Researcher: The target is the divalent-cation tolerance protein CutA from the Alteromonas/Salinimonas group: MTIKLILCTVPNEDVANDIAYALLQNKLAACVNIIKGIRSVYEWQGKIETDTECQLIIKTNTQKVLQAYEKVSKLHPYDVPEWLELNAEASHAYGHWLQATLQ

The starting antibody Fv, numbered sequentially along each chain, is: VH: QVQLVQSGAEVKKPGASVKVSCKASGYTFTLYYIHWVRQAPGQGLEWVGWINFAIGLTFYAQKFRGRVTMTRDTSISTAYMELSRLRSDDTAVYYCARVEMAVKKSNSIMDPWGRGTLVTVSS VL: QAVLTQPPSVSGAPGQRVTISCTGSSSNIGADTNVHWYQQLPGTAPKLLIYENNKRPSGVPDRFSGSKSGTSASLAITGLQAEDEADYYCQSVVILGKRIVFGGGTQLTVL

Co-folded model of the target and the binder:
Amino acid sequence: MTIKLILCTVPNEDVANDIAYALLQNKLAACVNIIKGIRSVYEWQGKIETDTECQLIIKTNTQKVLQAYEKVSKLHPYDVPEWLELNAEASHAYGHWLQATLQ
Amino acid sequence: QVQLVQSGAEVKKPGASVKVSCKASGYTFTLYYIHWVRQAPGQGLEWVGWINFAIGLTFYAQKFRGRVTMTRDTSISTAYMELSRLRSDDTAVYYCARVEMAVKKSNSIMDPWGRGTLVTVSS
Amino acid sequence: QAVLTQPPSVSGAPGQRVTISCTGSSSNIGADTNVHWYQQLPGTAPKLLIYENNKRPSGVPDRFSGSKSGTSASLAITGLQAEDEADYYCQSVVILGKRIVFGGGTQLTVL
């Protein structure tokens, strides 16, 4: 069963929690993993910068992913947040649970 | 240099709607918000909301939710703010301002500003 | 109530130094956000004066300076001139939801 996995980074755990709870409360995600202590290395204004972030892994479906993106974009402190959509094959039991939860 | 050109002054009666435009003149390829800020006579600046110009996503201040609609037409580089069910206390100068978007950061610098559109609501 | 508190007015004589305070909270200025300042001359639109706490755009004289500490920011004007008579607004952001907050404004009178 095909589902959507979303990779989205946030600056800290408080933002991570606020986004995760908002997605679940609005039935836009069935589950959000929060991984603390992500070291991000990237270029900004010609310089290499390093930040500590949290990684969200957002589990949703094709029907909800656009609304999830819009909700996160309104809550996220970055102007252009990371939002990477991956298709994933879930086990039948997990996928069924996910689809039922998002109804 | 980028300039924001706003539509002309409007006089409206209570209960009507008004739609103010804000056109970016000059060359812009950057991602940006258009913010709307109003100023009642003799009063301070009050933020109304923003629109992400590229994708049309909007966010409104709580006070204006349900009465304000922000849209844009990318083909003519123009943003719009429509305020409905007007009241006398909606009389104000309505400014648009541009905020360039940053990746992995937040930018909230309003530069430039339009010259403002006076909206007068009177019986 | 304004989320950011500014004195309603300040005054100074030509050549003097004045400061304008901007007091917020942990949810805005204290949340490691930037503070920007705008000058509004009578009858005109606001104009960016100071950005990112203490930076001046091109064309703004160095007698204008900004600072930020804790939950507060300050605009300083030295060598006060008659043309500095204007309203001054501080601005920050509430991080979650990217909501803009302004100070109530400060009317500067040059005596």
């Amino acid at each position: 069963m095909t589902i959507k996995l979303i990779l989205c980074t946030v600056p800290n755990e408080d933002v991570a929690n606020d986004i995760a709870y908002a997605l679940l409360q609005n039935k836009l995600a069935a589950c959000v993993n929060i991984i603390k202590g992500i070291r991000s290395v990237y270029e900004w204004q010609g310089k290499i910068e390093t930040d500590t972030e949290c990684q969200l892994i957002i589990k949703t479906n094709t029907q909800k992913v656009l609304q999830a993106y819009e909700k996160v974009s309104k809550l996220h402190p970055y102007d252009v947040p990371e939002w990477l959509e991956l298709n994933a094959e879930a086990s039948h039991a997990y996928g069924h649970w996910l689809q039922a939860t998002l109804q | 240099q980028v300039q924001l050109v706003q539509s002309g002054a409007e006089v409206k009666k209570p209960g009507a709607s008004v739609k103010v435009s804000c056109k970016a003149s000059g060359y812009t390829f950057t991602l940006y918000y258009i913010h709307w800020v109003r100023q009642a006579p003799g009063q301070g600046l009050e933020w109304v909301g923003w629109i992400n110009f590229a994708i049309g996503l909007t966010f409104y201040a709580q006070k204006f939710r349900g009465r304000v609609t922000m849209t844009r037409d990318t083909s003519i580089s123009t943003a719009y703010m429509e305020l409905s069910r007007l009241r006398s206390d909606d009389t104000a100068v309505y400014y648009c301002a541009r905020v360039e978007m940053a990746v992995k950061k937040s930018n909230s610098i309003m530069d430039p500003w339009g010259r403002g559109t006076l909206v007068t609501v009177s019986s | 109530q304004a989320v950011l508190t500014q004195p309603p007015s300040v005054s100074g004589a030509p050549g003097q130094r004045v400061t304008i305070s901007c007091t917020g909270s942990s949810s805005n200025i204290g949340a490691d956000t930037n503070v920007h300042w705008y000058q509004q001359l009578p009858g005109t639109a606001p104009k960016l004066l100071i950005y990112e706490n203490n930076k001046r755009p091109s064309g703004v004289p160095d007698r204008f300076s900004g600072s930020k500490s804790g939950t507060s920011a300050s605009l300083a004007i030295t060598g006060l001139q008659a043309e500095d008579e204007a309203d001054y607004y501080c601005q920050s952001v509430v991080i979650l939801g990217k909501r803009i907050v302004f100070g109530g404004g400060t009317q500067l009178t040059v005596l």

Modeller: All structures and binding outcomes here are computed predictions, not experimental measurements.

Researcher: What does light-chain I95L do?

Modeller: It ranks better and becomes the parent, the design that further changes build on. In CDR-L3, Ile95 has no stable target contact, whereas Leu95 rests against target Pro77. Moving the branch outward may help it reach the ring. Light-chain Gly97 also gains a backbone hydrogen bond with target Lys74, although bonds to target Tyr78 and Asp79 are lost.

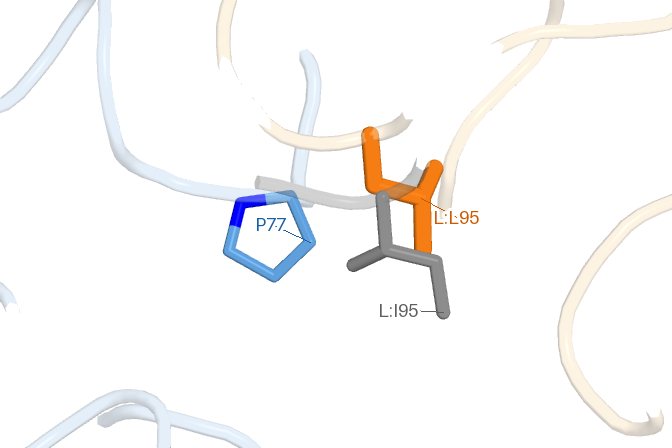
Light-chain I95L beside target Pro77, with the old side chain gray, the new one orange and the target blue. Only one of the repeated predictions is pictured each time, with dashes for its possible hydrogen bonds; only those that persist from model to model count as bonds in the text.

Researcher: And light-chain L96I, next door?

Modeller: Predicted affinity is about the same, so the parent stays. Leucine lies against target Leu75, while isoleucine only grazes target Lys74. A regained hydrogen bond from light-chain Lys98 to the target Tyr78 backbone may compensate.

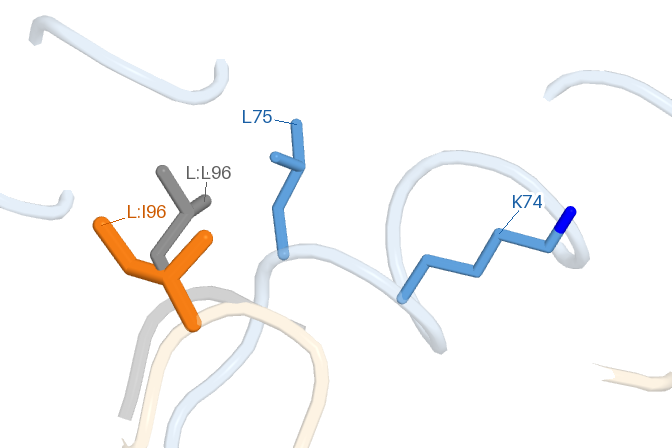
Light-chain L96I with target Lys74 and Leu75.

Researcher: What about heavy-chain A102S/S106T, in CDR-H3?

Modeller: The calculation disfavors the pair. Ser102 meets target Trp44 and Thr106 bonds to the target Pro77 backbone, but Ala102's backbone-to-backbone bonds with target Asp79 and Val80 disappear. The contacts don't single out either change as the cause.

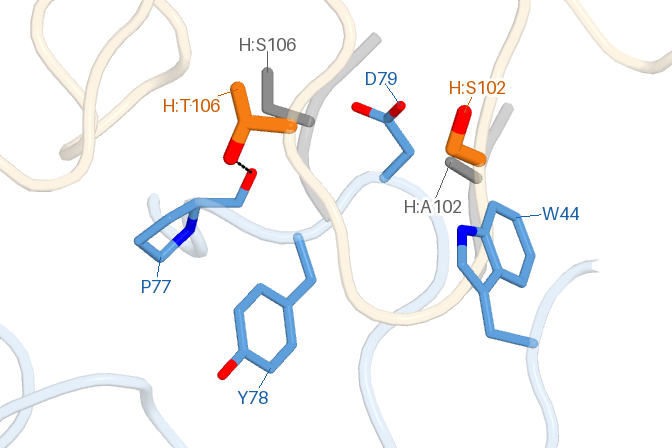
Heavy-chain A102S/S106T with target Trp44, Pro77 and Asp79.

Researcher: How does heavy-chain A102H/K104L/K105M fare?

Modeller: It ranks worse. Lys104 and Lys105 lie along target aromatic rings and form salt bridges with target Glu53 and Glu49, respectively. His102, Leu104 and Met105 all touch aromatic rings, but both bridges vanish, suggesting that this patch rewards positive charge as well as packing.

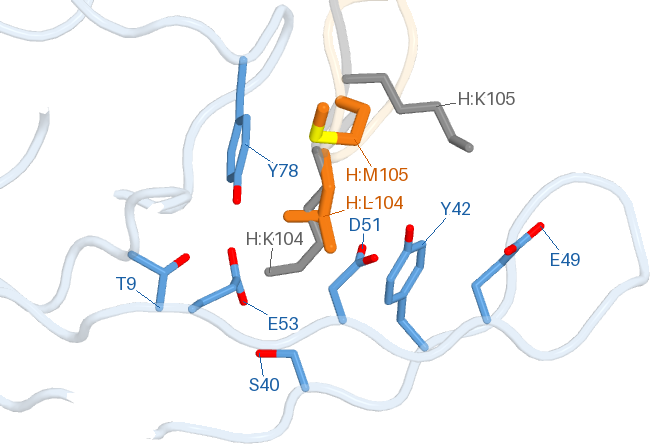
Heavy-chain K104L/K105M with target Tyr42, Glu49, Glu53 and Tyr78.

Researcher: And heavy-chain T58E/F59Q with light-chain K98T?

Modeller: Predicted affinity is far lower, and the antibody cannot be placed reliably. In the parent, CDR-H2 residues Thr58 and Phe59 hold target Lys74, while light-chain Lys98 bonds to the backbone of target Ser73 and His76. Losing the ring and the long amine may undermine that grip.

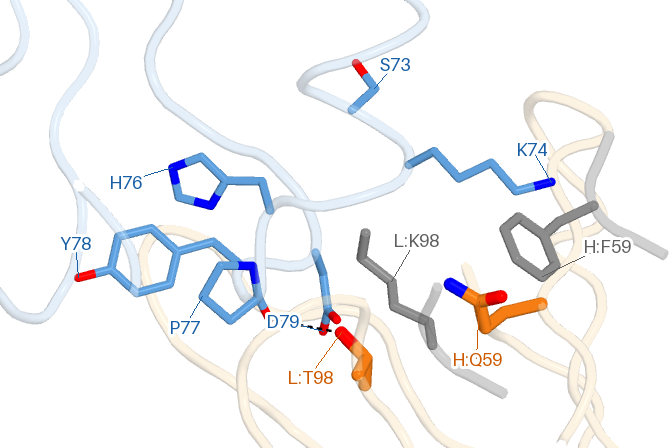
Light-chain K98T and heavy-chain F59Q with target Ser73, Lys74 and His76.

Researcher: What of heavy-chain M101D/K104H with light-chain K98R?

Modeller: This ranks far worse, with no dependable structure to inspect. Asp101 would put negative charge where methionine touches target Asp79 and Val80, and His104 would probably forfeit the bridge to target Glu53. Arg98's share is unknown.

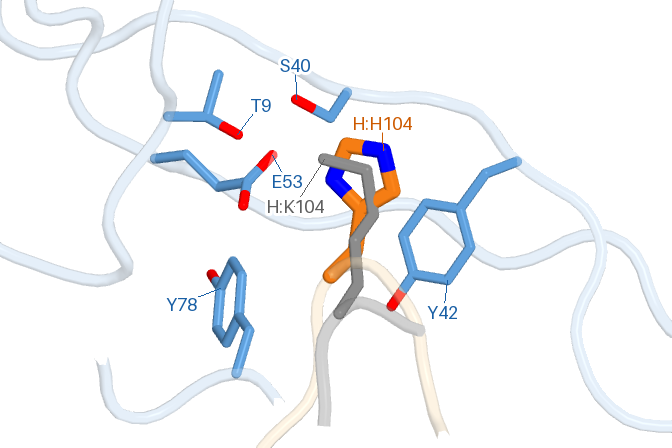
Heavy-chain K104H with target Tyr42, Glu53 and Tyr78.

Researcher: This round combines heavy-chain T58P with light-chain L95I/G97N. What happens?

Modeller: It is computed to be unfavorable. The antibody shifts, and all three positions lose their contacts: the backbone bonds from 58 and 97 to target Lys74, and the packing of 95 against target Pro77. Adding proline and removing glycine both restrict backbone shape, which may contribute.

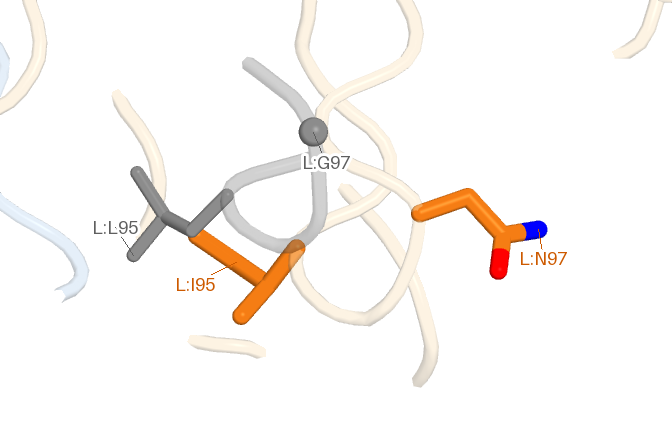
Light-chain L95I/G97N, with the old binder overlaid on the new pose and no target residue near enough to draw.

Researcher: And heavy-chain A102H/K104F with light-chain G97Q/K98H?

Modeller: The calculation strongly disfavors it and leaves the binding position uncertain. Two small residues that bond through their backbones become bulky, and two lysines with polar contacts disappear. Any of these could matter.

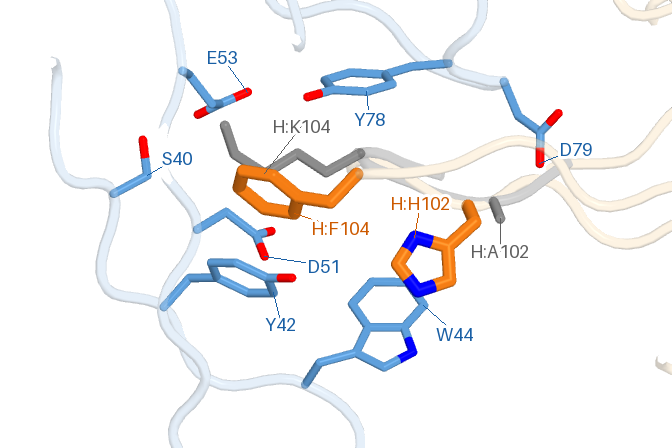
Heavy-chain A102H/K104F with target Tyr42, Trp44, Glu53 and Asp79.

Researcher: What does heavy-chain A102Q do alone?

Modeller: It ranks level with the parent and is not kept. Glutamine preserves the backbone bonds to target Asp79 and Val80 and reaches target Trp44. However, heavy-chain Lys105 leaves that ring, and hydrogen bonds elsewhere are both gained and lost, so the effects may cancel.

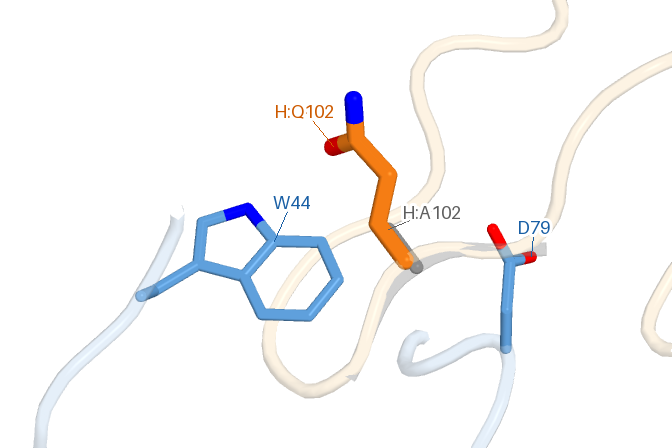
Heavy-chain A102Q with target Trp44 and Asp79.

Researcher: How about heavy-chain T30N/M110L with light-chain L95I/L96I?

Modeller: Predicted affinity is lower. Neither heavy-chain position engages the target, before or after. Ile95 still reaches target Pro77, and Ile96 only brushes target Lys74 and Leu75. Since L96I alone is neutral, these contacts explain little.

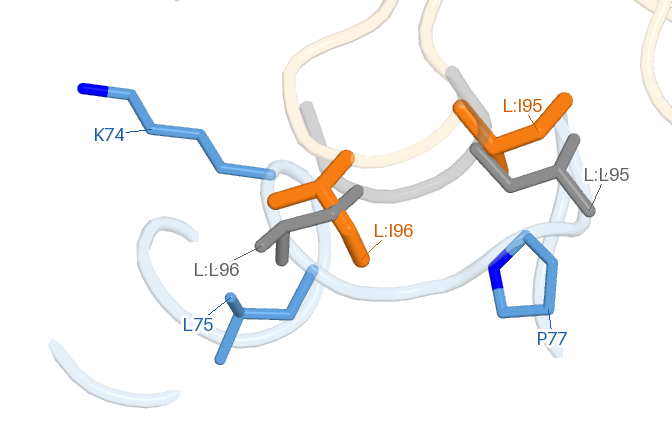
Light-chain L95I/L96I with target Lys74, Leu75 and Pro77.

Researcher: And heavy-chain L57D/T58D/F59D/K104I?

Modeller: It is computed to be highly unfavorable, and no trustworthy complex emerges. Aspartates might seem suited to target Lys74, but they replace the packing of Leu57 and Phe59 and would cluster negative charge near target Glu70. Ile104 also cannot bridge to target Glu53.

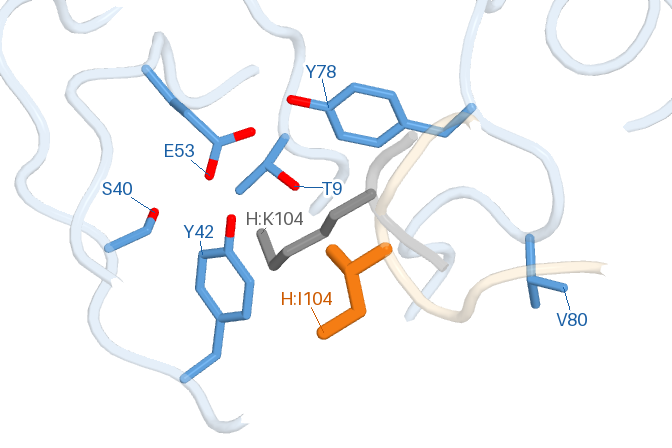
Heavy-chain K104I with target Tyr42, Glu53 and Tyr78.

Researcher: What about heavy-chain A102Q/K104R with light-chain L96I?

Modeller: The calculation favors it, making it the parent. Gln102 lies against target Trp44, and Ile96 against target Leu75. Arg104 loses target Tyr78 but retains Tyr42 and the Glu53 salt bridge. Its flat, charged tip plausibly suits a ring beside an acid. The other two changes are neutral singly, which hints at arginine, though the combination may be responsible.

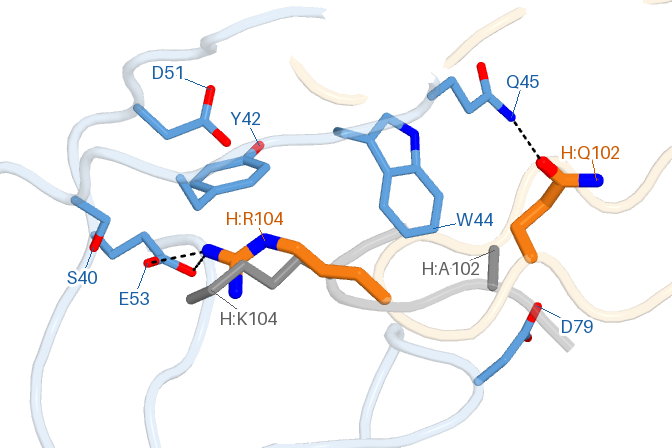
Heavy-chain A102Q/K104R with target Tyr42, Trp44, Glu53 and Asp79.

Researcher: And heavy-chain S106L?

Modeller: It ranks worse. Serine's hydrogen bond to target Asp79 gives way to leucine packing against target Pro77, apparently a poor exchange in this parent.

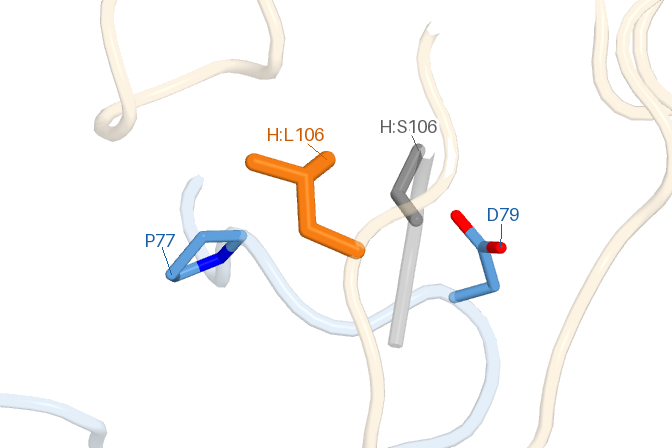
Heavy-chain S106L with target Pro77 and Asp79.

Researcher: How does heavy-chain Y33F/E100K fare?

Modeller: Predicted affinity is lower. In CDR-H1, Phe33 still touches target Asp79 but lacks the hydroxyl that bonds to it. Position 100 in CDR-H3 only skims that aspartate with either charge. The lost bond may matter here, but neither change is isolated.

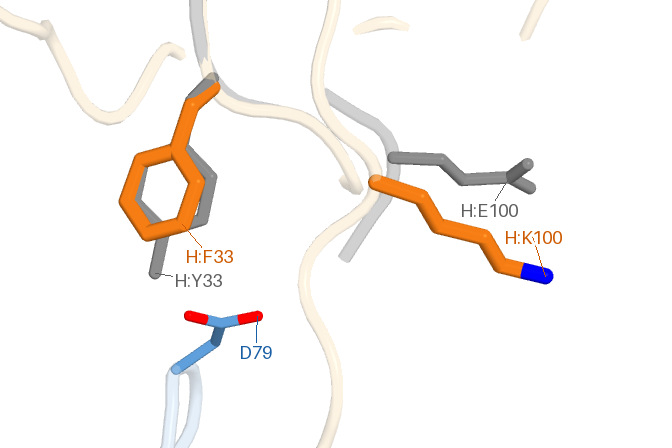
Heavy-chain Y33F/E100K with target Asp79, the old binder overlaid on the new pose.

Researcher: What of heavy-chain L31K/Y33F/L57V with light-chain D32G?

Modeller: This is computed to be favorable and becomes the parent. Where Leu57 touches only target Lys74, Val57 sits against Glu70, Ser73 and Lys74 of that helix. Heavy-chain Trp50 and Lys105 gain packing against target Lys74 and Tyr42, respectively. Phe33 again gives up the hydrogen bond, and the other two changed positions make no lasting contact. A closer fit to the helix is a plausible but unproven explanation.

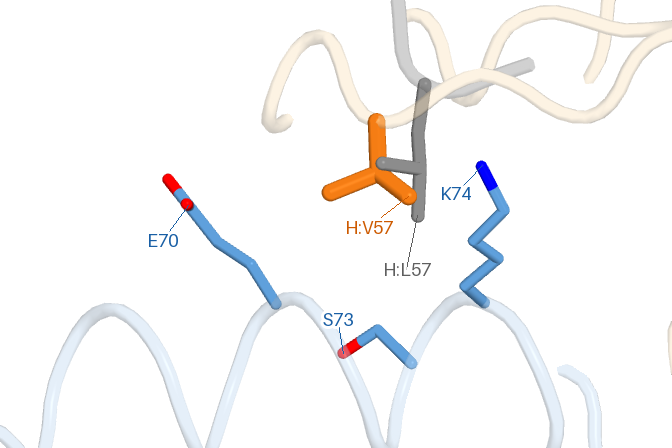
Heavy-chain L57V with target Glu70, Ser73 and Lys74.

Researcher: And heavy-chain E100K/S106L on this parent?

Modeller: Predicted affinity is higher, so both are kept, although each appears in an earlier disfavored round. Leu106 again meets target Pro77, but the serine it replaces now bonds to that proline's backbone instead of target Asp79, and may be easier to spare. Lys100 remains marginal to Asp79, though it could ease charge repulsion. Light-chain Lys98 also gains a bond to the target Ser73 backbone.

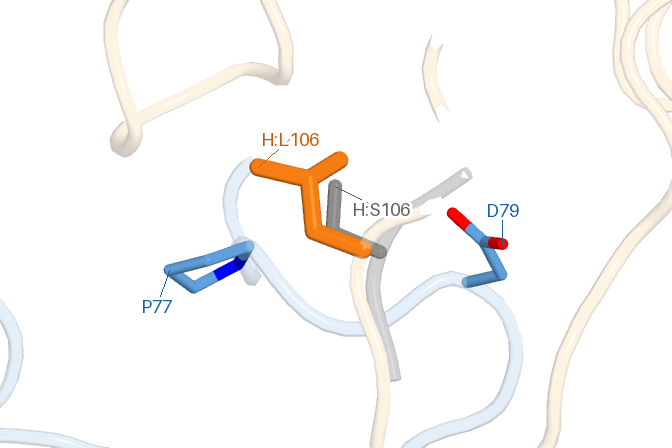
Heavy-chain S106L with target Pro77 and Asp79.

Researcher: What about heavy-chain I55V/T58V/Q102R/R104L?

Modeller: It ranks far worse. Val55 loses target Tyr69, Val58 loses the backbone bond to target Lys74, and Leu104 leaves target Tyr42 and Glu53 for Pro81 and Glu82. New salt bridges from heavy-chain Arg102 and Lys105 to target Glu49 and Asp51 evidently don't compensate.

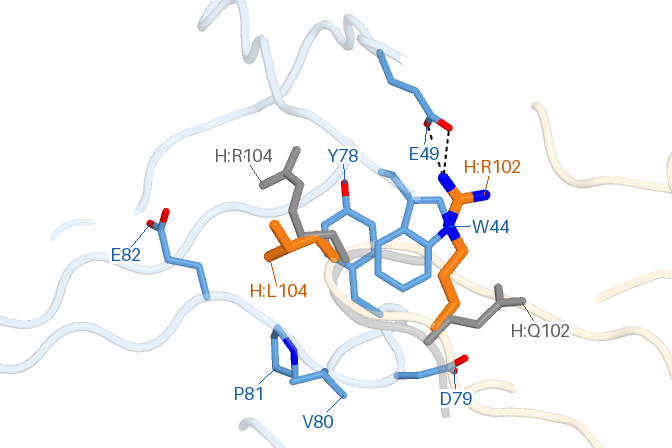
Heavy-chain Q102R/R104L with target Trp44, Glu49, Pro81 and Glu82.

Researcher: And heavy-chain V57A?

Modeller: The calculation strongly disfavors it. Alanine gives up valine's packing along the helix and scarcely reaches target Lys74. Heavy-chain Ile55 also loses target Tyr69, and heavy-chain Thr58 and Gln102 lose backbone bonds to target Lys74 and Val80. Valine's two extra methyl groups thus seem to steady the wider interface.

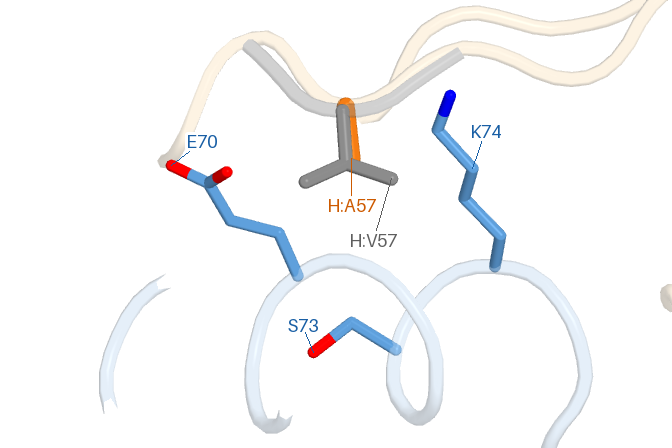
Heavy-chain V57A with target Glu70, Ser73 and Lys74.

Researcher: Which design ranks best overall?

Modeller: The parent from the heavy-chain E100K/S106L round, which ranks far better than the start: VH: QVQLVQSGAEVKKPGASVKVSCKASGYTFTKYFIHWVRQAPGQGLEWVGWINFAIGVTFYAQKFRGRVTMTRDTSISTAYMELSRLRSDDTAVYYCARVKMQVRKLNSIMDPWGRGTLVTVSS VL: QAVLTQPPSVSGAPGQRVTISCTGSSSNIGAGTNVHWYQQLPGTAPKLLIYENNKRPSGVPDRFSGSKSGTSASLAITGLQAEDEADYYCQSVVLIGKRIVFGGGTQLTVL

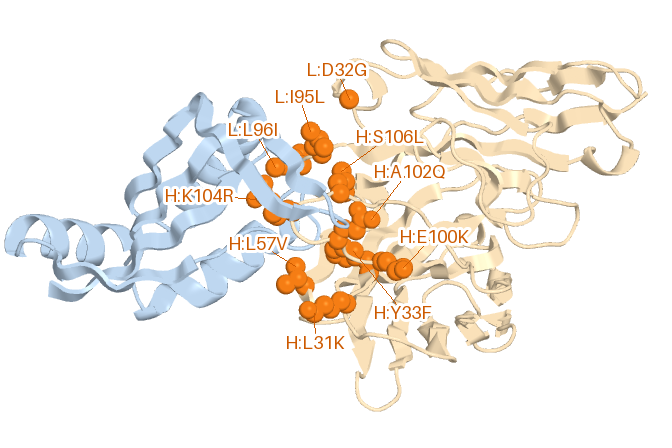
The whole final complex, with the target pale blue, the binder pale orange and side chains that differ from the start as orange spheres.

Researcher: What does this target want from a binder?

Modeller: The predictions favor nonpolar packing along the target helix from Tyr69 to Lys74. The heavy chain supplies it through Ile55, a compact branched Val57, and aromatic Trp50 and Phe59, with a backbone bond from Thr58.

They also favor long, positive side chains at heavy-chain 104 and 105, lying against target Tyr42 and Trp44 and reaching target Glu53 and Glu49. The same loop bonds through its backbone to target Asp79 and Val80, while its Met101 and Val103 cover that valine. Leucines at heavy-chain 106 and light-chain 95 suit target Pro77, and light-chain Gly97 and Lys98 bond to the target backbone at the helix end.

The calculations argue against alanine at heavy-chain 57, and against combinations that make CDR-H2 acidic, remove the charge at heavy-chain 104 or replace light-chain Gly97 or Lys98. Heavy-chain Y33F, E100K and S106L each appear in both favored and disfavored designs, so judge them together with the residues around them.